# Fitting a minibinder to dihydrofolate reductase

Leucine and phenylalanine side chains lie close to charged groups and exposed backbone at this site on dihydrofolate reductase from Bacillota. The chemical problem is to cover the oily surfaces without crowding them or leaving buried polar groups unpaired.

Target sequence: MKNLYMIVAMTEKTRAIGKNNDMLYHLPEDLKYFKQTTQGHTIVIGYNTYMSFPKRPLPNRKNIVLTRKNRVIEGVEILHSIEEVLDYAKVHSEEQIFICGGDTIYEQFMPYVSKLYLTVIEEETPVEAEAFFPEVDTDVWKKTEENPSKEWNGTTPNYTFTVWEKR

Starting binder, a helical design of 82 residues: QYFFSQMISINFSFLSFMKEKVKESDVDKDKAKELIEEAEKYLSEGNLENFYKVLDKIKEVFEGKPLSEYVKVFEEKLGELL

Co-folded model of the target and the binder:
């Protein structure tokens, strides 16, 4: 779908995106990039990820929460399945829609998205993780943008903002 | 993005800051310690929803005191990043 995208930060070697109750990396420039990239558009977030934000809904973006439960959240559209998100994307073809996770959501949406916003974290030794981004098949996907982070302080790993599109 | 893990880490750093401020403060240290320990328990469990509710309790219990202001400033700064 032309208006359906994914956005995530992951480690280069293992595609690690998280571990329960543990930090992978603190990337303040990635939070700014997320805001700048998604601002003015639509975001789709799993319930647990949405509830992890200290302020909700995220400002200046349409917030859609994906949950299987019957929930009502003021100021937020609730969708209950991947099919409902796909239907939303078809009806709102003028919107840019960013899938922001959780863990299992990325694998499920991979067949349908047309663009990947991947922040790639360089690391010498892989961190221990429990959640991973799906494999990015380079026969299917090509990198169209690559912008190294401006923040280099010797205490955080290098990371690069990449954009991928289907060949 | 791995927002969940990033929120966990940021909030652990904030709790470390708060623990140090309790040592330096003229507040009811027993009550402050109790609330910070409750917050840390929820954070360790990955229960950010209830963690934020405990931060709300800190703001209410210590209204007009530095501990409440620290929470307000932290939440404002974190909200500006998102």
């Amino acid at each position: 779908m032309k208006n359906l995208y994914m956005i995530v930060a992951m480690t280069e070697k293992t595609r690690a995106i998280g571990k329960n109750n543990d930090m992978l990396y603190h990337l303040p420039e990635d939070l700014k990039y997320f805001k700048q990239t998604t601002q003015g558009h639509t975001i789709v977030i799993g319930y647990n990820t949405y509830m992890s934000f200290p302020k909700r809904p995220l400002p200046n973006r349409k917030n859609i929460v994906l949950t299987r439960k019957n929930r009502v959240i003021e100021g937020v559209e609730i969708l209950h399945s991947i099919e409902e998100v796909l239907d939303y994307a078809k009806v709102h073809s003028e919107e840019q829609i960013f899938i922001c996770g959780g863990d299992t959501i990325y694998e499920q949406f991979m067949p349908y998205v047309s663009k990947l916003y991947l922040t790639v974290i360089e690391e010498e030794t892989p961190v221990e993780a429990e959640a991973f981004f799906p494999e990015v098949d380079t026969d299917v996907w090509k990198k169209t943008e690559e912008n190294p982070s401006k923040e280099w302080n010797g205490t955080t790993p290098n990371y690069t903002f990449t954009v991928w599109e289907k060949r | 993005q791995y927002f969940f893990s990033q929120m966990i880490s940021i909030n652990f750093s904030f709790l470390s800051f708060m623990k140090e401020k309790v040592k330096e403060s003229d507040v009811d240290k027993d009550k402050a310690k109790e609330l910070i320990e409750e917050a840390e328990k929820y954070l360790s469990e990955g229960n950010l929803e209830n963690f934020y509710k405990v931060l709300d309790k800190i703001k209410e219990v210590f209204e007009g005191k530095p501990l409440s202001e620290y929470v307000k400033v932290f939440e404002e700064k974190l909200g500006e990043l998102l």

All structures here, and all judgments that binding rises, falls or holds steady, are computed rather than measured. Each candidate makes one substitution in the parent, the best design so far. Target residues are always identified as such, and all others belong to the binder.

## Helix 1, helix 3 and the C-terminus

Q6, in helix 1, rests against target L31. Should we expect Q6N to boost binding?

No, expect a steep decline in predicted binding. The candidate cannot be placed reliably on the target. Asparagine keeps the amide but is one carbon shorter, so reach may matter here.

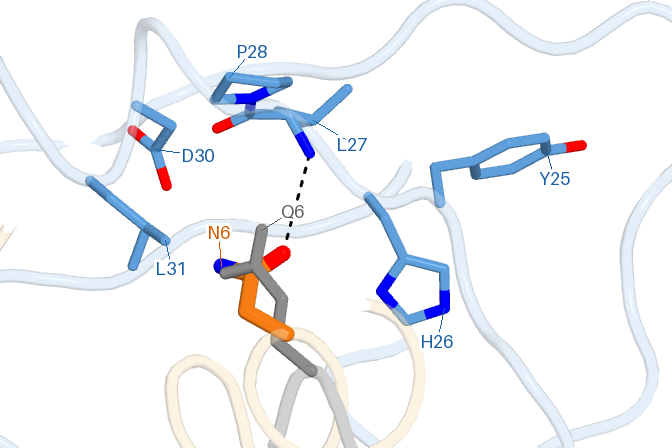
Q6N near target L27, D30 and L31, with the old side chain gray, the new one orange and target residues blue. Each close-up shows one of several predicted models, with close polar atoms joined by dashes; only those that persist from model to model count as bonds in the text.

Y52, in helix 3, lies against target S52, F53 and P54 and hydrogen-bonds to the backbone of that serine. Does Y52L gain or lose affinity?

It is predicted to lose affinity, and its position on the target is uncertain. Leucine has neither the hydroxyl nor the broad ring of tyrosine, and either omission could be responsible.

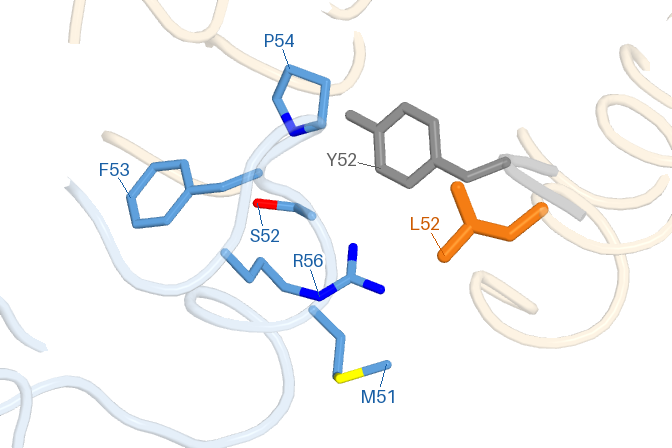
Y52L beside target S52, F53 and P54.

The terminal L82 contacts target F53 and L58, while its backbone hydrogen-bonds to target R61. True or false: L82D would cost the binder some binding.

True, and the computed loss is large. No dependable binding arrangement emerges. Aspartate is costly to remove from water, so it probably makes a poor partner for these hydrophobic side chains.

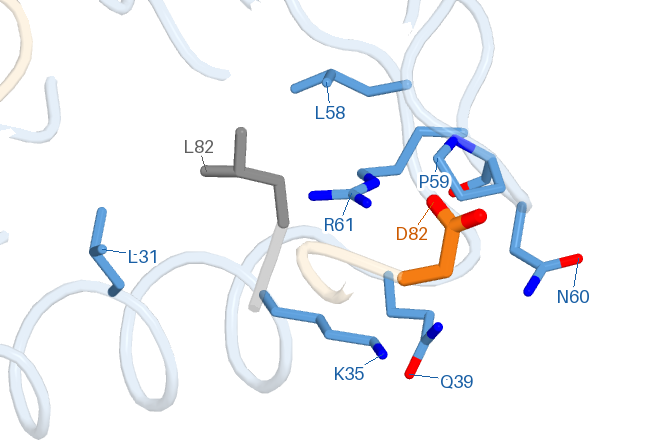
L82D, overlaid on the parent's pose, near target L31, L58 and R61.

M7, in helix 1, sits against target S52 and F53. If you try M7F, what outcome do you anticipate?

A decline in predicted binding. The modelled complex is too uncertain to show new contacts, but a rigid ring may fit badly where methionine can bend. The starting design remains the parent.

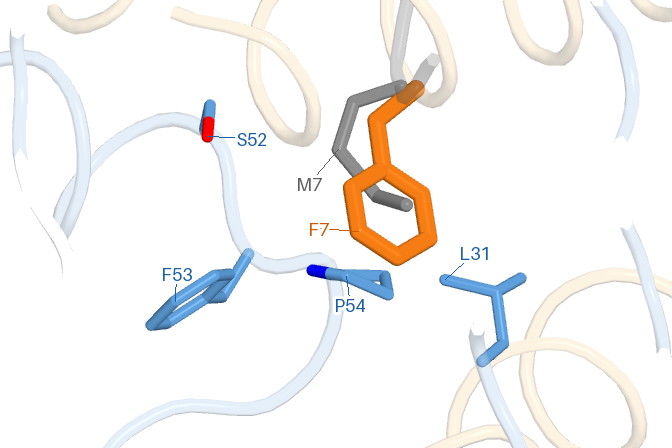
M7F among target L31, S52 and F53.

## The N-terminal region and helices 3 and 4

Y2, in the N-terminal loop, presses against target A9 and L27. Should we expect Y2S to strengthen binding?

Yes, a boost is predicted, and this candidate becomes the parent. S2 only grazes target I17, but Q6 gains a hydrogen bond to target D30 and L82 gains contact with target L31. Removing the bulky ring plausibly lets the rest of the binder settle into the site.

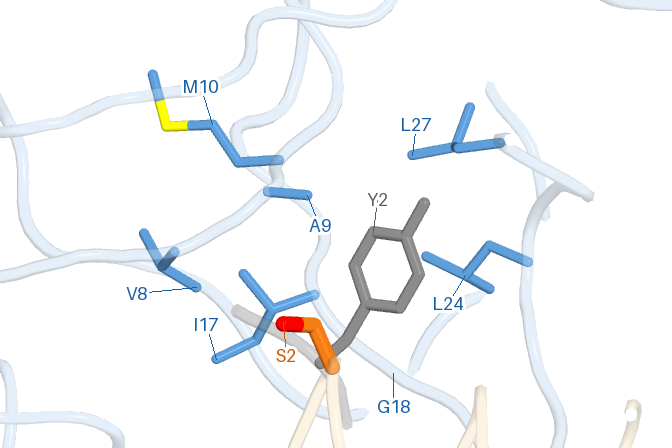
Y2S near target A9, I17 and L27.

G79, in helix 4, is just within reach of target P54 and K55. Does G79S gain or lose affinity?

Neither; predicted affinity is about the same, so the parent keeps glycine. Serine leans on target K55, but this small added contact seems to be worth little.

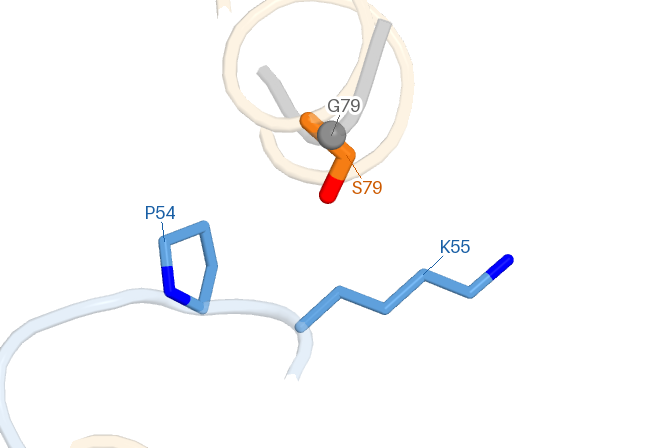
G79S beside target P54 and K55.

F4, in helix 1, covers target N21, N48, T49 and S52. True or false: F4M would weaken binding.

False; binding is expected to stay about level, and F4 is kept. Methionine contacts only target N48 and S52. Elsewhere, I8 meets target N21, and L82 trades target P54 for target F34. These gains and losses may roughly cancel.

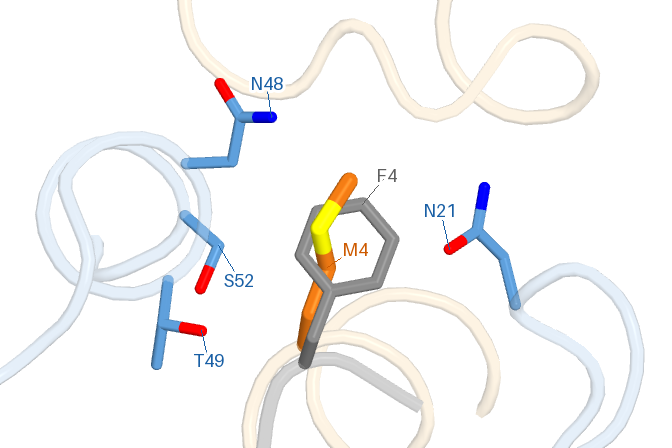
F4M among target N21, N48, T49 and S52.

E49, in helix 3, lies alongside target M51. What would you anticipate from E49F?

A drop in computed binding. The ring also touches target M51, but M7 loses its contact with target L31. Although phenylalanine often pairs well with methionine, its bulk may shift the binder here, or the glutamate's charge may be missed.

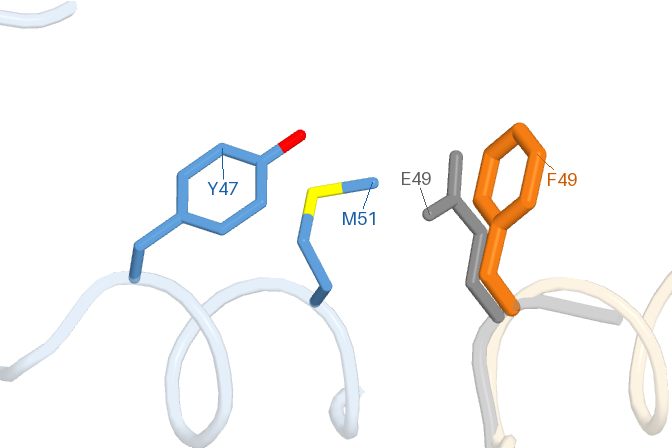
E49F near target Y47 and M51.

## The pocket around the start of helix 1

In the current parent, Q6 touches target M23 and hydrogen-bonds to target D30. Should we expect Q6R to boost binding?

No, the prediction is a decline. Arginine lies against target D30 and forms a salt bridge with it, while L82 loses contact with target L31. The charge pairing may not repay the cost of burying a longer, charged side chain. Together with Q6N, this suggests a narrow preference for glutamine's size.

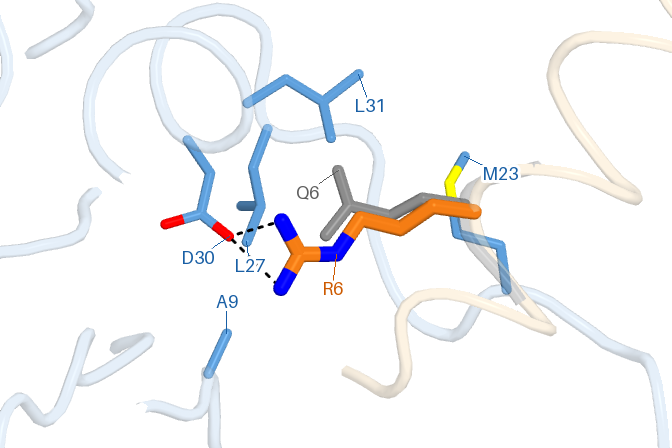
Q6R near target M23, D30 and L31.

S2 makes only glancing contact with target I17. Does S2N gain or lose affinity?

Neither; modelled affinity hardly moves, and serine stays. N2 forms a backbone-to-backbone hydrogen bond with target I17, and both touches and hydrogen-bonds to target D103. I8 also reaches target N21. The new hydrogen bonds may simply replace ones to water, leaving little net benefit.

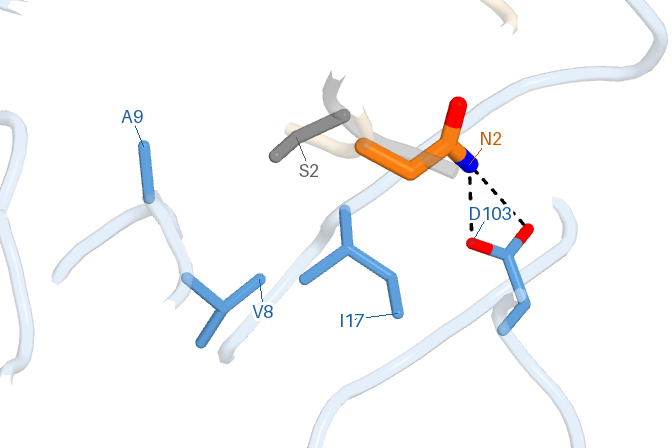
S2N near target I17 and D103.

F3, in helix 1, nestles among target L31, F34, F53 and C100. True or false: F3L would cost the binder some binding.

False; it is predicted to gain binding, and F3L joins Y2S in the parent. Leucine contacts target F34, T49 and F53, while I8 picks up target N21 and L82 leaves target L31. A smaller, branched side chain may fit this pocket more comfortably while remaining hydrophobic.

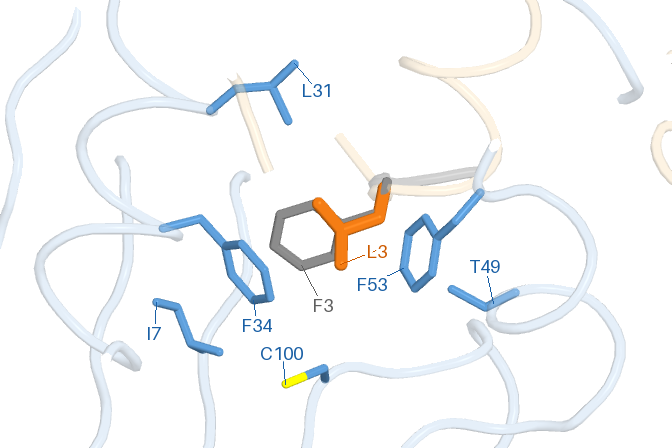
F3L among target L31, F34, T49, F53 and C100.

## The flanks formed by helices 2, 3 and 4

S44, in helix 2, hydrogen-bonds through its backbone to target N21. If you try S44G, what happens to binding?

Essentially no change is predicted, and the substitution is not carried forward. Glycine makes the same backbone bond, which suggests that the serine side chain contributes little.

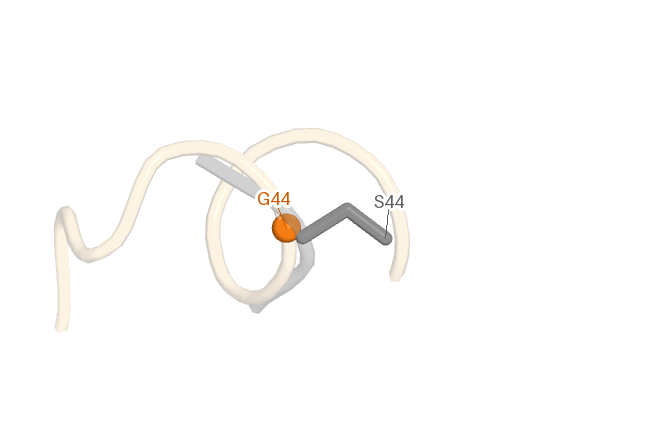
A close view of S44G in the binder.

Y52 still spans target S52, F53 and P54, with its hydrogen bond to the target backbone. Should we expect Y52D to improve binding?

No, expect a decline. Aspartate exchanges those contacts for a salt bridge to target R56, while L48 gains target M51 and L82 regains target L31. Since leucine also falls short, tyrosine's combination of a flat ring and a hydrogen bond appears hard to replace.

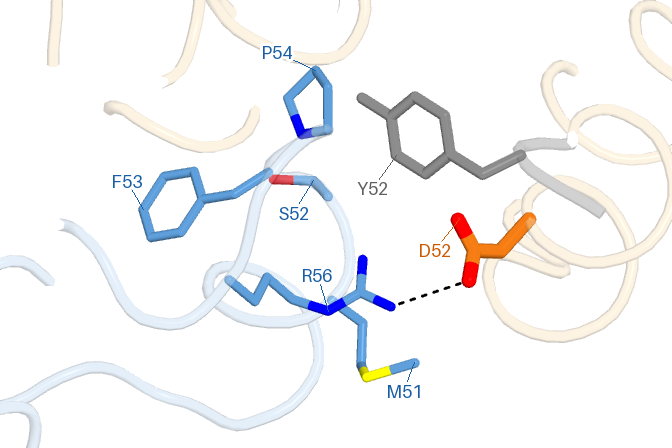
Y52D beside target S52, F53, P54 and R56.

L78, in helix 4, rests on target P54. Does L78K gain or lose affinity?

It loses a great deal of predicted affinity. Lysine still touches target P54, L82 adds target L31 and F34, and I8 loses target N21. These shifts do not explain so large a drop. One possibility is that the charge sits badly against the nonpolar proline ring or disturbs the binder's own packing.

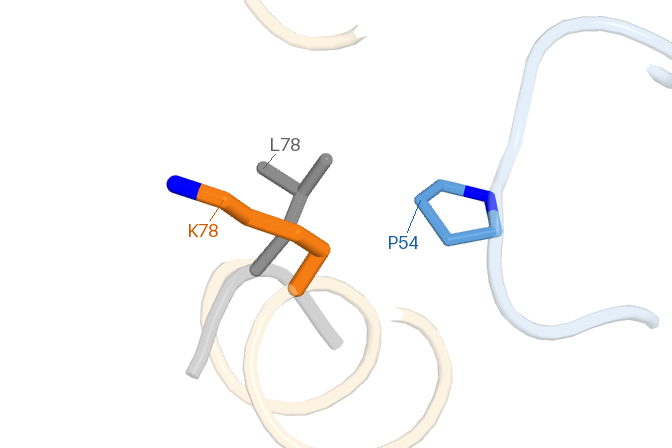
L78K beside target P54.

E49 continues to contact target M51. True or false: E49W would reduce binding.

True, computed binding falls. Tryptophan reaches both target M51 and R56, but I8 loses target N21. Both aromatic substitutions at this position remove a negative charge and cost a contact elsewhere, and either effect may outweigh the local packing.

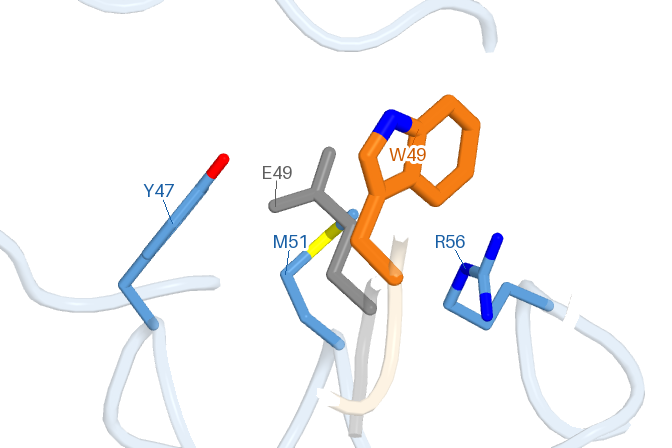
E49W near target Y47, M51 and R56.

L48, in helix 3, sits against target S52. What outcome would you anticipate from L48M?

An improvement in predicted binding, so L48M is added to the parent. Methionine touches the same target serine, leaving the gain unexplained by contacts alone. Its flexible, unbranched chain may follow the surface more closely.

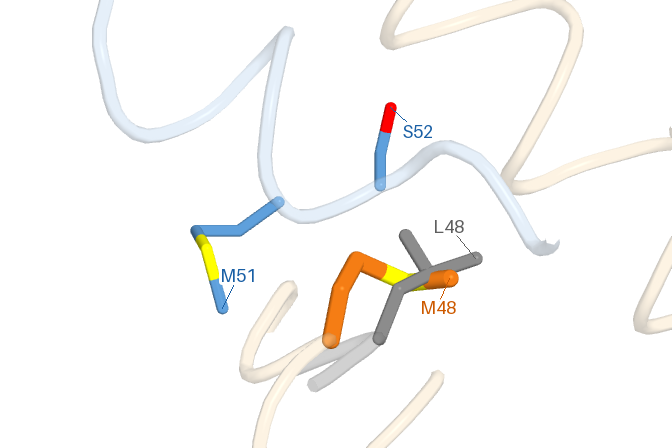
L48M beside target M51 and S52.

## Around target D30 and L31

L81, in helix 4, makes a hydrophobic contact with target L31. Should we expect L81W to boost binding?

No, weaker binding is predicted. Tryptophan keeps that contact but finds no new partner, so its larger ring may add crowding without useful packing.

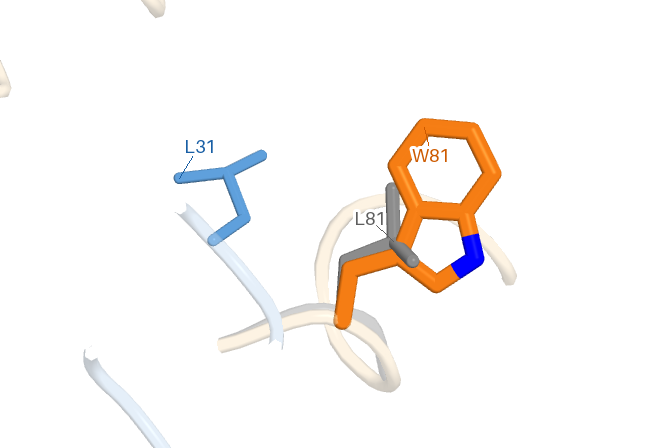
L81W beside target L31.

Q6 hydrogen-bonds to target D30 in a parent that now carries Y2S, F3L and L48M. In this setting, does Q6N gain or lose affinity?

It is predicted to lose affinity, and glutamine stays. Asparagine lacks the bond to target D30 and only brushes target L31, consistent with an amide held too far from its partner.

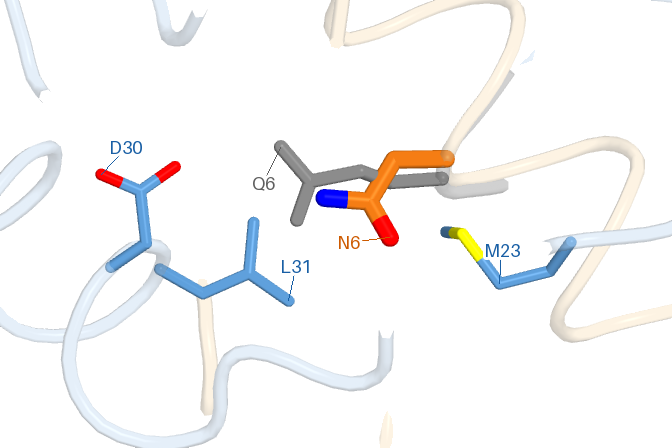
Q6N near target M23, D30 and L31.

## The whole interface

The best design combines Y2S, F3L and L48M, and its predicted binding is far better than that of the starting design. Its interface is modelled with confidence.

Final sequence: QSLFSQMISINFSFLSFMKEKVKESDVDKDKAKELIEEAEKYLSEGNMENFYKVLDKIKEVFEGKPLSEYVKVFEEKLGELL

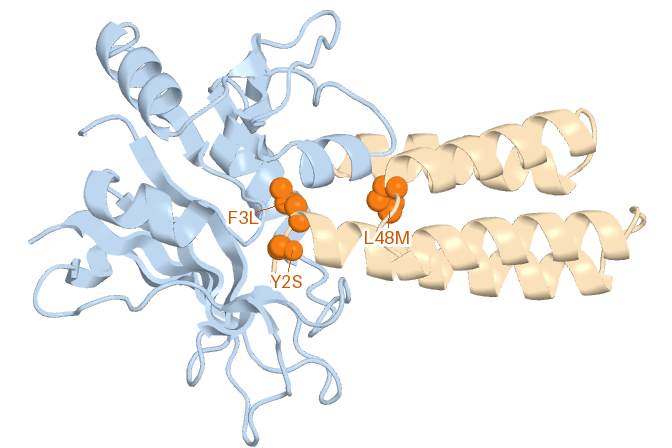
The final complex, with the target pale blue, the binder pale orange and the side chains changed by Y2S, F3L and L48M as orange spheres.

In the pocket, the predictions favor a close fit over bulk. Position 2 does better with serine than with tyrosine, and asparagine serves about as well. In the final model, Q1 and S2 pair their backbones with those of target A9 and I17, respectively. Position 3 favors leucine over phenylalanine against target F34, T49 and F53, while position 4 accepts phenylalanine or methionine. Position 6 favors glutamine, a neutral side chain long enough to reach target D30, and position 7 prefers flexible methionine to phenylalanine.

Along the target stretch from M51 to P54, the predictions favor methionine at binder position 48, glutamate at 49, tyrosine at 52 and leucine at 78. Leucines at 81 and 82 complete the hydrophobic cover over target L31, F53 and L58. Positions 44 and 79 tolerate either glycine or serine.

The predictions argue against the aromatic replacements tried at 7, 49 and 81, against asparagine or arginine at 6, and against giving up tyrosine at 52. They strongly disfavor lysine at 78 and aspartate at 82. Neither new salt bridge brings a predicted gain, so the favored binder keeps suitably sized nonpolar side chains on the target's oily surfaces and places neutral polar groups where they can reach a partner.